Side-chain swaps in a nanobody against Longitudinals lacking protein-like

The target was Longitudinals lacking protein-like from Drosophila melanogaster: MMSSDQQFFLKWNDFQTNMVTSFRHLRDEKSFTDVTLACEGQTCKAHKMVLSACSPYFKALLEENPSKHPIIILKDVSYIHLQAILEFMYAGEVNVSQEQLPAFLKTADRLKVKGLAETPSSIKREG

The starting nanobody, numbered sequentially rather than by an antibody scheme: EVKLVESGGGLVQPGGSLRLSCAASGRISLIFLMGWYRQTPGKQRDLVAGISYGGSTRYGDSVKGRFTISRDNTKNTVYLQMNSLKPEDTAVYYCAANVLDLEEGRSGEYWGQGTQVTVSS

The two are predicted to dock like this:
Amino acid sequence: MMSSDQQFFLKWNDFQTNMVTSFRHLRDEKSFTDVTLACEGQTCKAHKMVLSACSPYFKALLEENPSKHPIIILKDVSYIHLQAILEFMYAGEVNVSQEQLPAFLKTADRLKVKGLAETPSSIKREG
Amino acid sequence: EVKLVESGGGLVQPGGSLRLSCAASGRISLIFLMGWYRQTPGKQRDLVAGISYGGSTRYGDSVKGRFTISRDNTKNTVYLQMNSLKPEDTAVYYCAANVLDLEEGRSGEYWGQGTQVTVSS
Repeated sequence: MMSSDQQFFLKWNDFQTNMVTSFRHLRDEKSFTDVTLACEGQTCKAHKMVLSACSPYFKALLEENPSKHPIIILKDVSYIHLQAILEFMYAGEVNVSQEQLPAFLKTADRLKVKGLAETPSSIKREG
Repeated sequence: EVKLVESGGGLVQPGGSLRLSCAASGRISLIFLMGWYRQTPGKQRDLVAGISYGGSTRYGDSVKGRFTISRDNTKNTVYLQMNSLKPEDTAVYYCAANVLDLEEGRSGEYWGQGTQVTVSS
């Protein structure tokens, strides 16, 4: 009498890398984009889910203003910094010149970008 | 290499105050996040306070209103003013920072060795 409730663990080793690459490509192709960001007279398209996952600021704004395709106008944000912030949100990393770094970090702080405007460690806060 | 050194810990009576300091030294381009964490034996390390390059702050719920974090970017130093201390604030307090390293040209997370704070009569 042998009965086995055997289960097999299947793992996709490059899953995180594939997801990052895939979402970046979808943004660049403007596939399934559902939000437009505007500053300095320029626009770019993004995904609400990515913005909301990476920024409590965008999450709150998008939840308070449910629209199929909102346009968010970002006052006092430079377009070069917005592009860098979007790259950081989609890829988890970005290159920023030393000259631009202070203003970039202040912009990331205003937009509450996770990893740039929260605590130094991913250890969850109390409460 | 980047190093973080805490100071200001010690023994204090309930209701008392302490001010912790953490100085960062080494080949630092910029420190964009600094904070304090604490750990008691047998428990996980918890966030106490964090401060961003732009000055935005965040606090653990148990310390809101009693603790104040601040930073001096010219000295690469973060401070924690701890008022109205309670026995449950007894812990090892660790300084943490996210730093852009001049040598590597990339960010890294650094931790100090910790300073003991004991609140007891």

Nothing here was measured; every structure and every effect on binding is a prediction.

The first variant examined S29F+L30I. Predicted binding to the target was essentially unaffected. In the binder's CDR1, S29 had only grazed target Q98, whereas F29 lay against target Q98 and L101. I30 kept the leucine's contact with target L105 and added L101. Elsewhere, binder Q39 and Q44 gained contacts, but binder Y37 lost its hydrogen bond to target T119. The starting design remained the incumbent, the best so far.

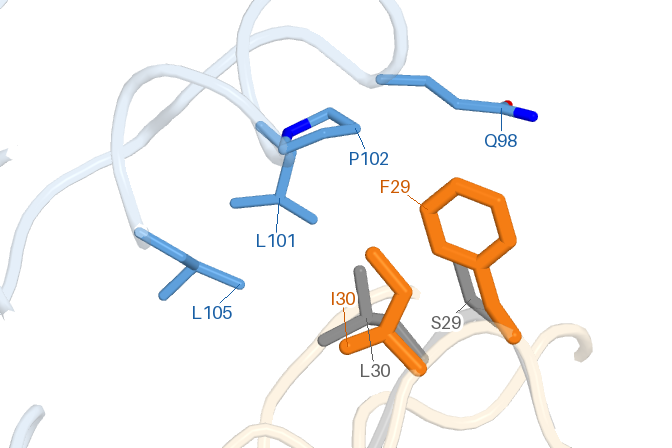
S29F+L30I beside target Q98, L101, P102 and L105, with old side chains gray, new ones orange and target residues blue. The close-ups each come from a single predicted structure, whose polar contacts are dashed; the description keeps to bonds found in a majority of the models.

Predicted binding after F32Y+S52A was better than that of the incumbent. Y32 rested on target L105 and L116, as the phenylalanine had. In CDR2, A52 gave up the serine's hydrogen bond to target D109 and settled against target A117, while binder G55 and S56 gained backbone hydrogen bonds to D109. Removing the hydroxyl may have let the loop fit around that carboxylate, though neither swap was tested alone. Both were carried forward.

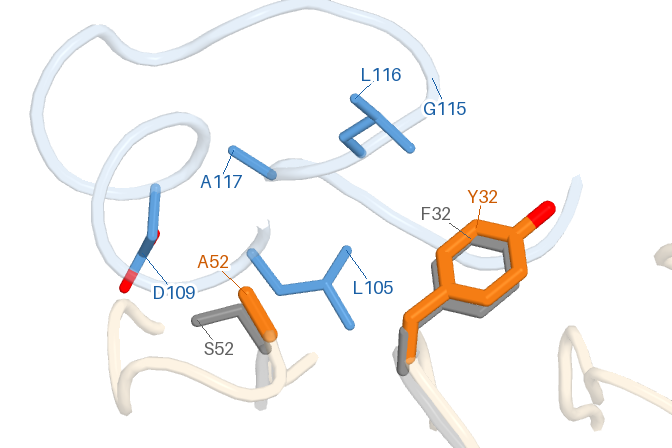
F32Y+S52A with target L105, D109, L116 and A117.

Modelled binding after L30I+R58N was stronger. The branched I30 spread its contact from target L105 to L101 and P102, a nonpolar patch on a helix. In CDR2, R58 had formed a salt bridge with target E118 but also sat near the positive target R125; the neutral N58 merely brushed target T119. Better packing, relief of repulsion or both may have helped. This variant became the incumbent.

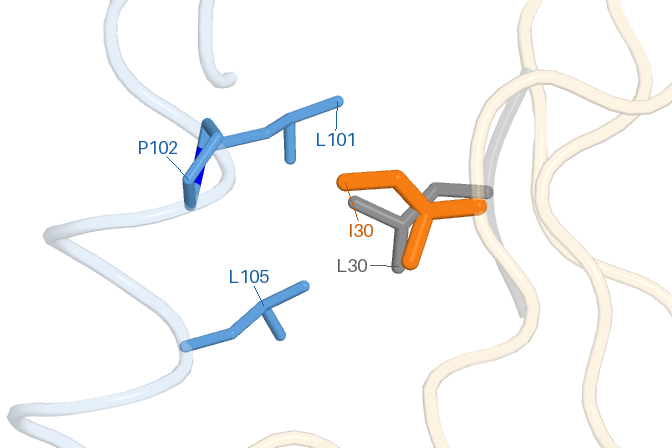
L30I with target L101, P102 and L105.

Next came I30K+L33N. Computed binding was greatly diminished by it, and the binder could not be placed reliably. Binder I30 had covered the helical patch, and L33, also in CDR1, had nestled against target loop residues L116, A117, T119 and P120. Charged or polar groups are costly to bury against such largely nonpolar surfaces, which may explain the loss.

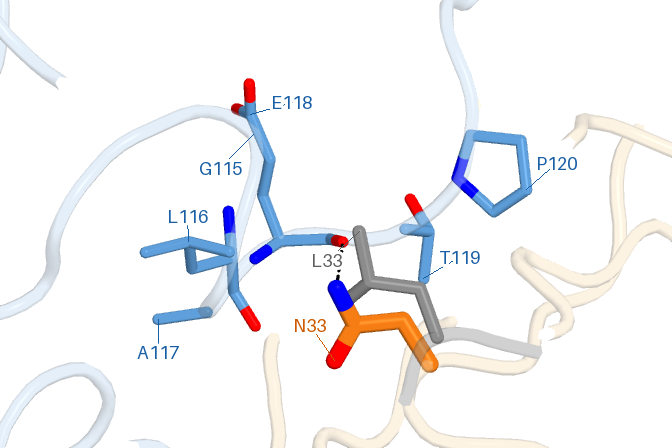
L33N beside target residues G115 through P120.

With N58W+N98L, predicted binding was far worse than the incumbent's, and no dependable pose emerged. Binder N58 had lightly touched target T119, while N98 in CDR3 had leaned on target P120. The bulky tryptophan may not have fitted, or leucine may have been a poor substitute for the polar amide at position 98.

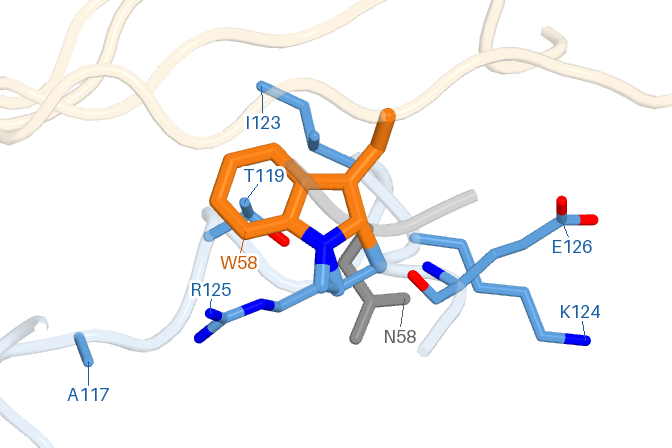
N58W with target T119, I123, R125 and E126.

Binding after Y59H+E109N was predicted to be much weaker, with no trustworthy arrangement of the complex. Binder E109 in CDR3 had lain against target S121, and Y59 in CDR2 had made no lasting contact. So little direct contact did not explain so large a loss.

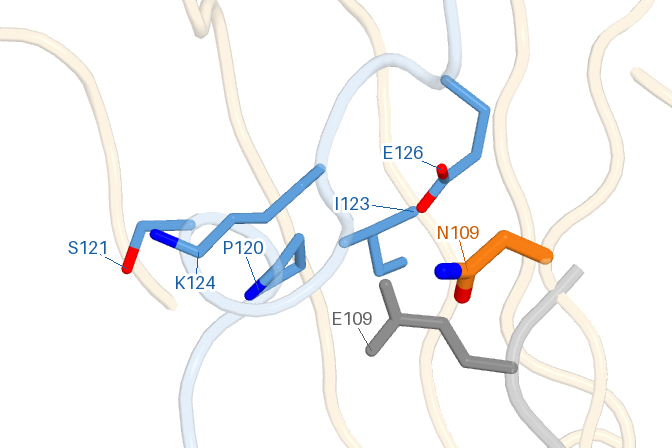
E109N with target P120, S121 and I123.

Another variant tested L33V+G54F. Modelled binding was sharply diminished, and the binder's position became uncertain. Valine has less reach than the leucine that had spanned the target loop. Binder G54 had skimmed target K106 and D109, and a phenyl ring there might have crowded the helix or strained the CDR2 turn. Either swap could have been responsible.

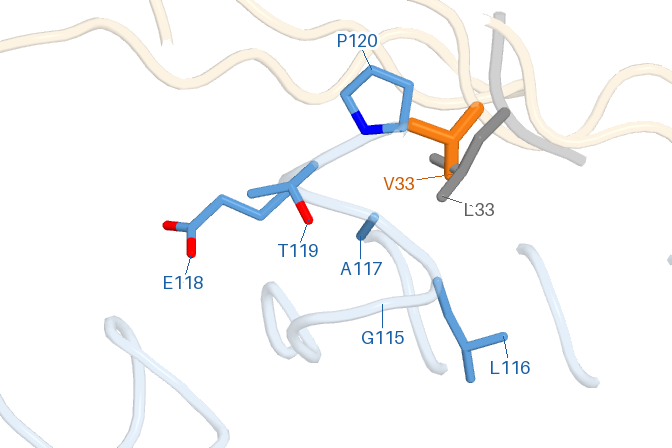
L33V beside target L116, A117, T119 and P120.

Expected binding after Y32P+L33R fell far below that of the incumbent, leaving no credible pose. Proline removed the ring that had covered target L105 and L116, and it also restricts the backbone. Arginine put a long, charged side chain where binder L33 had met the target loop. Both were plausible causes.

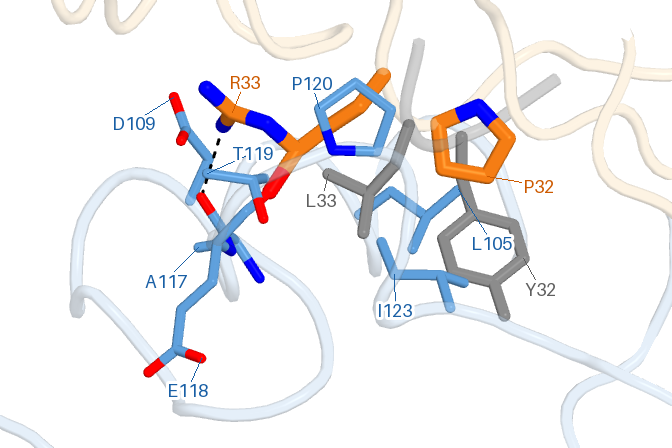
Y32P+L33R with target L105, D109, A117 and P120.

Predicted binding after S56H+Y59Q was probably weaker. Binder H56 kept the backbone hydrogen bond to target D109 but lost the one made by the serine side chain. Q59, like the tyrosine, had no steady contact. New contacts from binder D46 and S62 to target R125 apparently did not compensate, and the incumbent stayed.

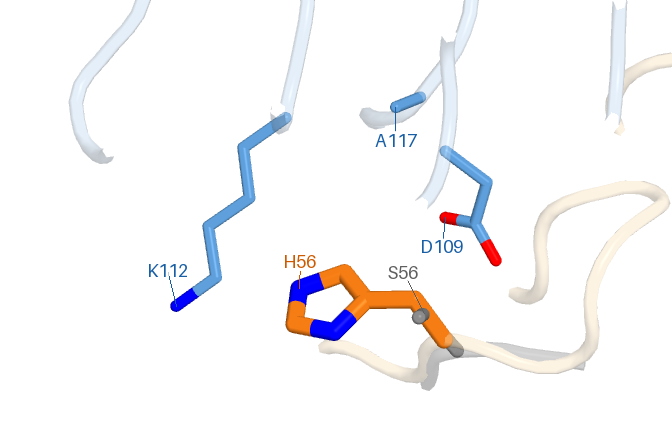
S56H with target D109, K112 and A117.

The single swap I31V was examined next. Predicted binding was enhanced by it. Neither side chain at this CDR1 position touched the target consistently, so the contacts did not explain the gain. Trimming one carbon might have helped the loop position its neighbors I30, Y32 and L33. V31 joined the incumbent.

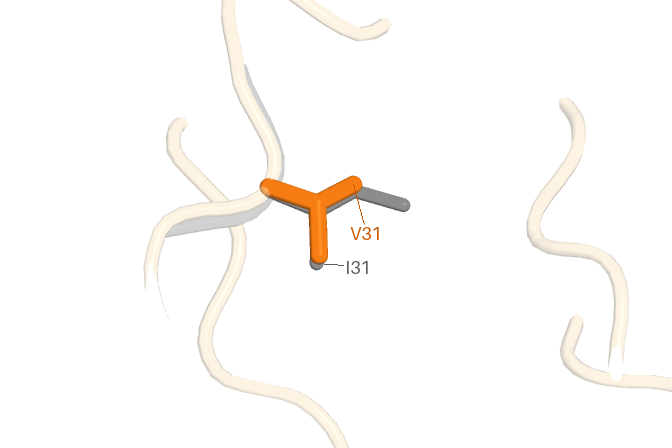
I31V, with no target residue near enough to be drawn.

Computed binding after G35T+N98L was far worse than the incumbent's, and the complex could not be modelled with confidence. Binder G35 had just reached target P120, against which binder N98 also rested. Threonine may have crowded that proline, but both variants containing N98L fared badly, so that swap was also suspect.

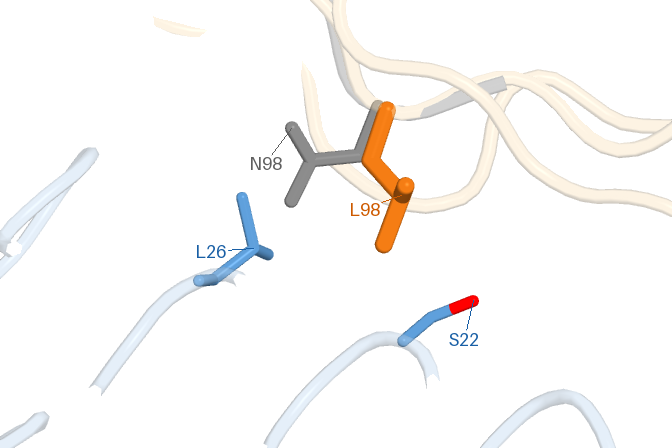
N98L, with the old binder laid onto the new pose and target S22 and L26 drawn.

Modelled binding after L33F+S56W was much weaker, with no reliable placement. Phenylalanine kept binder position 33 nonpolar but presented a larger, flatter shape to the target loop. Tryptophan removed the binder hydroxyl that had bonded to target D109 and added considerable bulk. Either site may have been too tight for a ring.

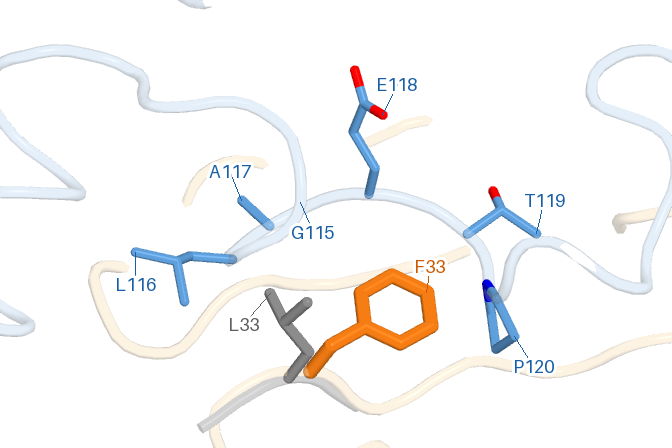
L33F beside target residues G115 through P120.

The next variant carried L33V+G50Y. Predicted binding was diminished by it. V33 touched target A117 and E118, giving up L116, T119 and P120. In CDR2, Y50 pressed on target E118 and T119, which glycine had scarcely reached. The pose shifted: binder L47 and A96 lost their contacts with target T119 and P120, while binder Y37, E109 and Y110 gained others. The new contacts seemed a poor exchange for the original hold on the loop.

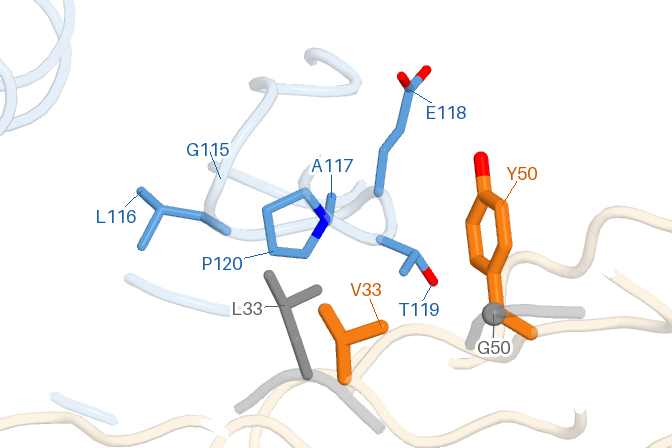
L33V+G50Y with target A117, E118, T119 and P120.

With A52S+N58R, predicted binding was probably worse than that of the incumbent. Both swaps restored starting residues. S52 regained its hydrogen bond to target D109, but binder G55 and S56 lost their backbone bonds to it, mirroring the earlier exchange. This suggested that the serine competed with the backbone for the carboxylate. R58 touched target T119, as N58 by then did, and its share in the outcome remained unclear.

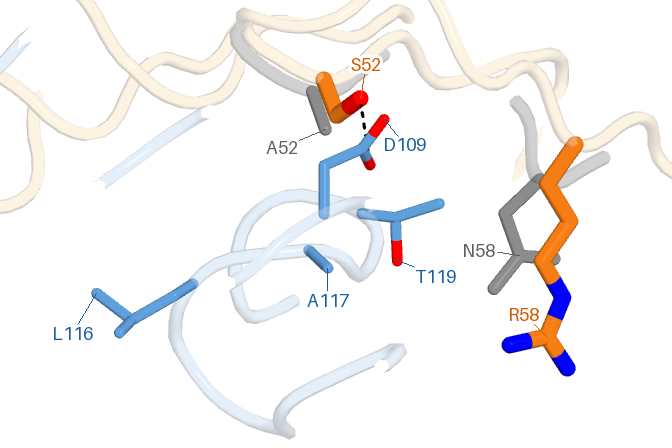
A52S+N58R with target D109, L116, A117 and T119.

Binding after Y53D was computed to be much weaker, and no convincing pose remained. In CDR2, Y53 had lain across target P102, L105 and K106. Aspartate might seem a good partner for that lysine, but it is short and cannot cover a proline and a leucine. Because this swap came alone, it pointed to a need for broad, uncharged packing here.

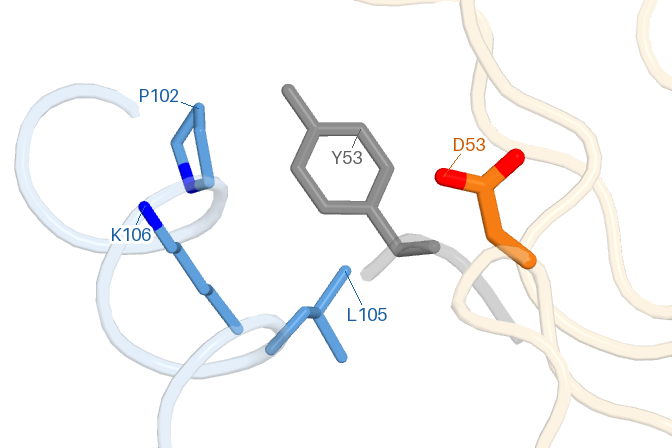
Y53D with target P102, L105 and K106.

V31I+D101L was then examined. Predicted binding was greatly diminished by it. Neither binder position had a steady target contact before or after, yet the pose moved. Binder L33 lost target T119 and P120, and binder G55 lost its bond to target D109, although binder Y37 and Q44 gained contacts. The effect was presumably indirect, from undoing I31V, altering CDR3 at position 101, or both.

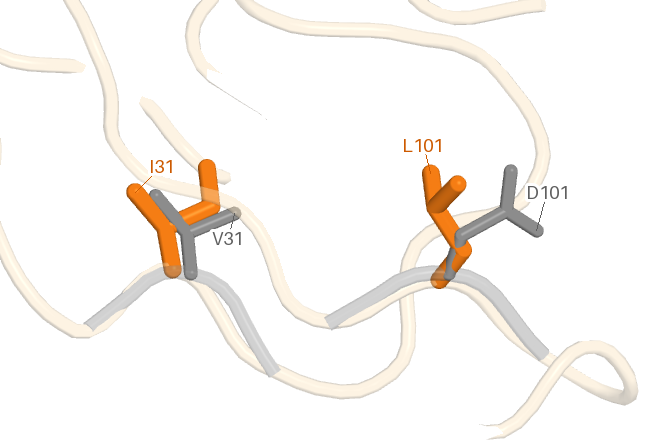
V31I+D101L, with no target residue close enough to be drawn.

Modelled binding after S29F+L33A was far worse than the incumbent's, with no well-defined pose. Binder S29 had only brushed target Q98 and L101, and F29 had been tolerated in the first variant. The likelier cause was therefore A33, which removed most of the side chain that had fitted against the target loop.

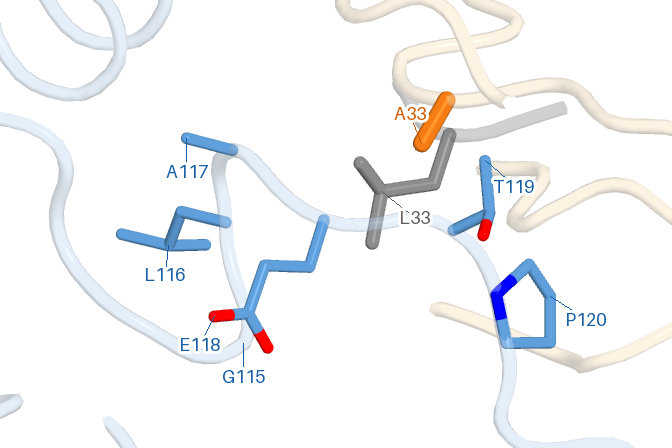
L33A beside target L116, A117, T119 and P120.

The best design overall carried L30I+I31V+F32Y+S52A+R58N. Its predicted binding was far better than that of the start, and its interface was modelled with moderate confidence.

Its sequence: EVKLVESGGGLVQPGGSLRLSCAASGRISIVYLMGWYRQTPGKQRDLVAGIAYGGSTNYGDSVKGRFTISRDNTKNTVYLQMNSLKPEDTAVYYCAANVLDLEEGRSGEYWGQGTQVTVSS

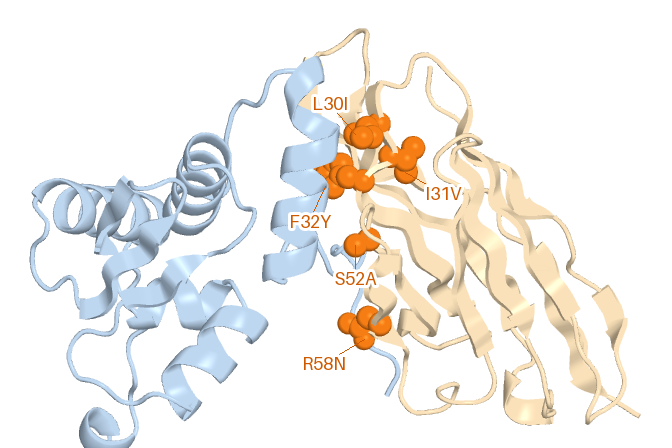
The whole final complex, with the target pale blue, the binder pale orange and side chains that differ from the start as orange spheres.

The predictions favored a binder that covered the target's helical patch of L101, P102 and L105 with aliphatic and aromatic side chains, supplied by I30, Y32, Y53 and L100. Beside these, valine did better than isoleucine at binder position 31, without steady contact of its own. Around target D109 they favored small CDR2 residues: A52 for packing, G54, G55 and S56 for backbone hydrogen bonds, and the S56 hydroxyl for a side-chain bond.

The target loop from L116 to P120 was best met by leucine at binder position 33, supported by L47 and a neutral N58 at target T119, and by binder A96 and N98 at target P120. Farther along, framework Y37 and W111 met target I123, and framework R38 formed a salt bridge with target E126, though no swap tested these.

The predictions disfavored aspartate at binder position 53 and every variant that replaced L33, whether with a smaller, larger, polar or charged residue, although each of those carried a second swap. With the same caveat, they argued against lysine at binder position 30, proline at 32, leucine at 98, and added bulk at G35, G50, G54 or S56. Variants that changed binder Y59, D101 or E109 also lost ground, so having little contact with the target did not make a position safe to swap.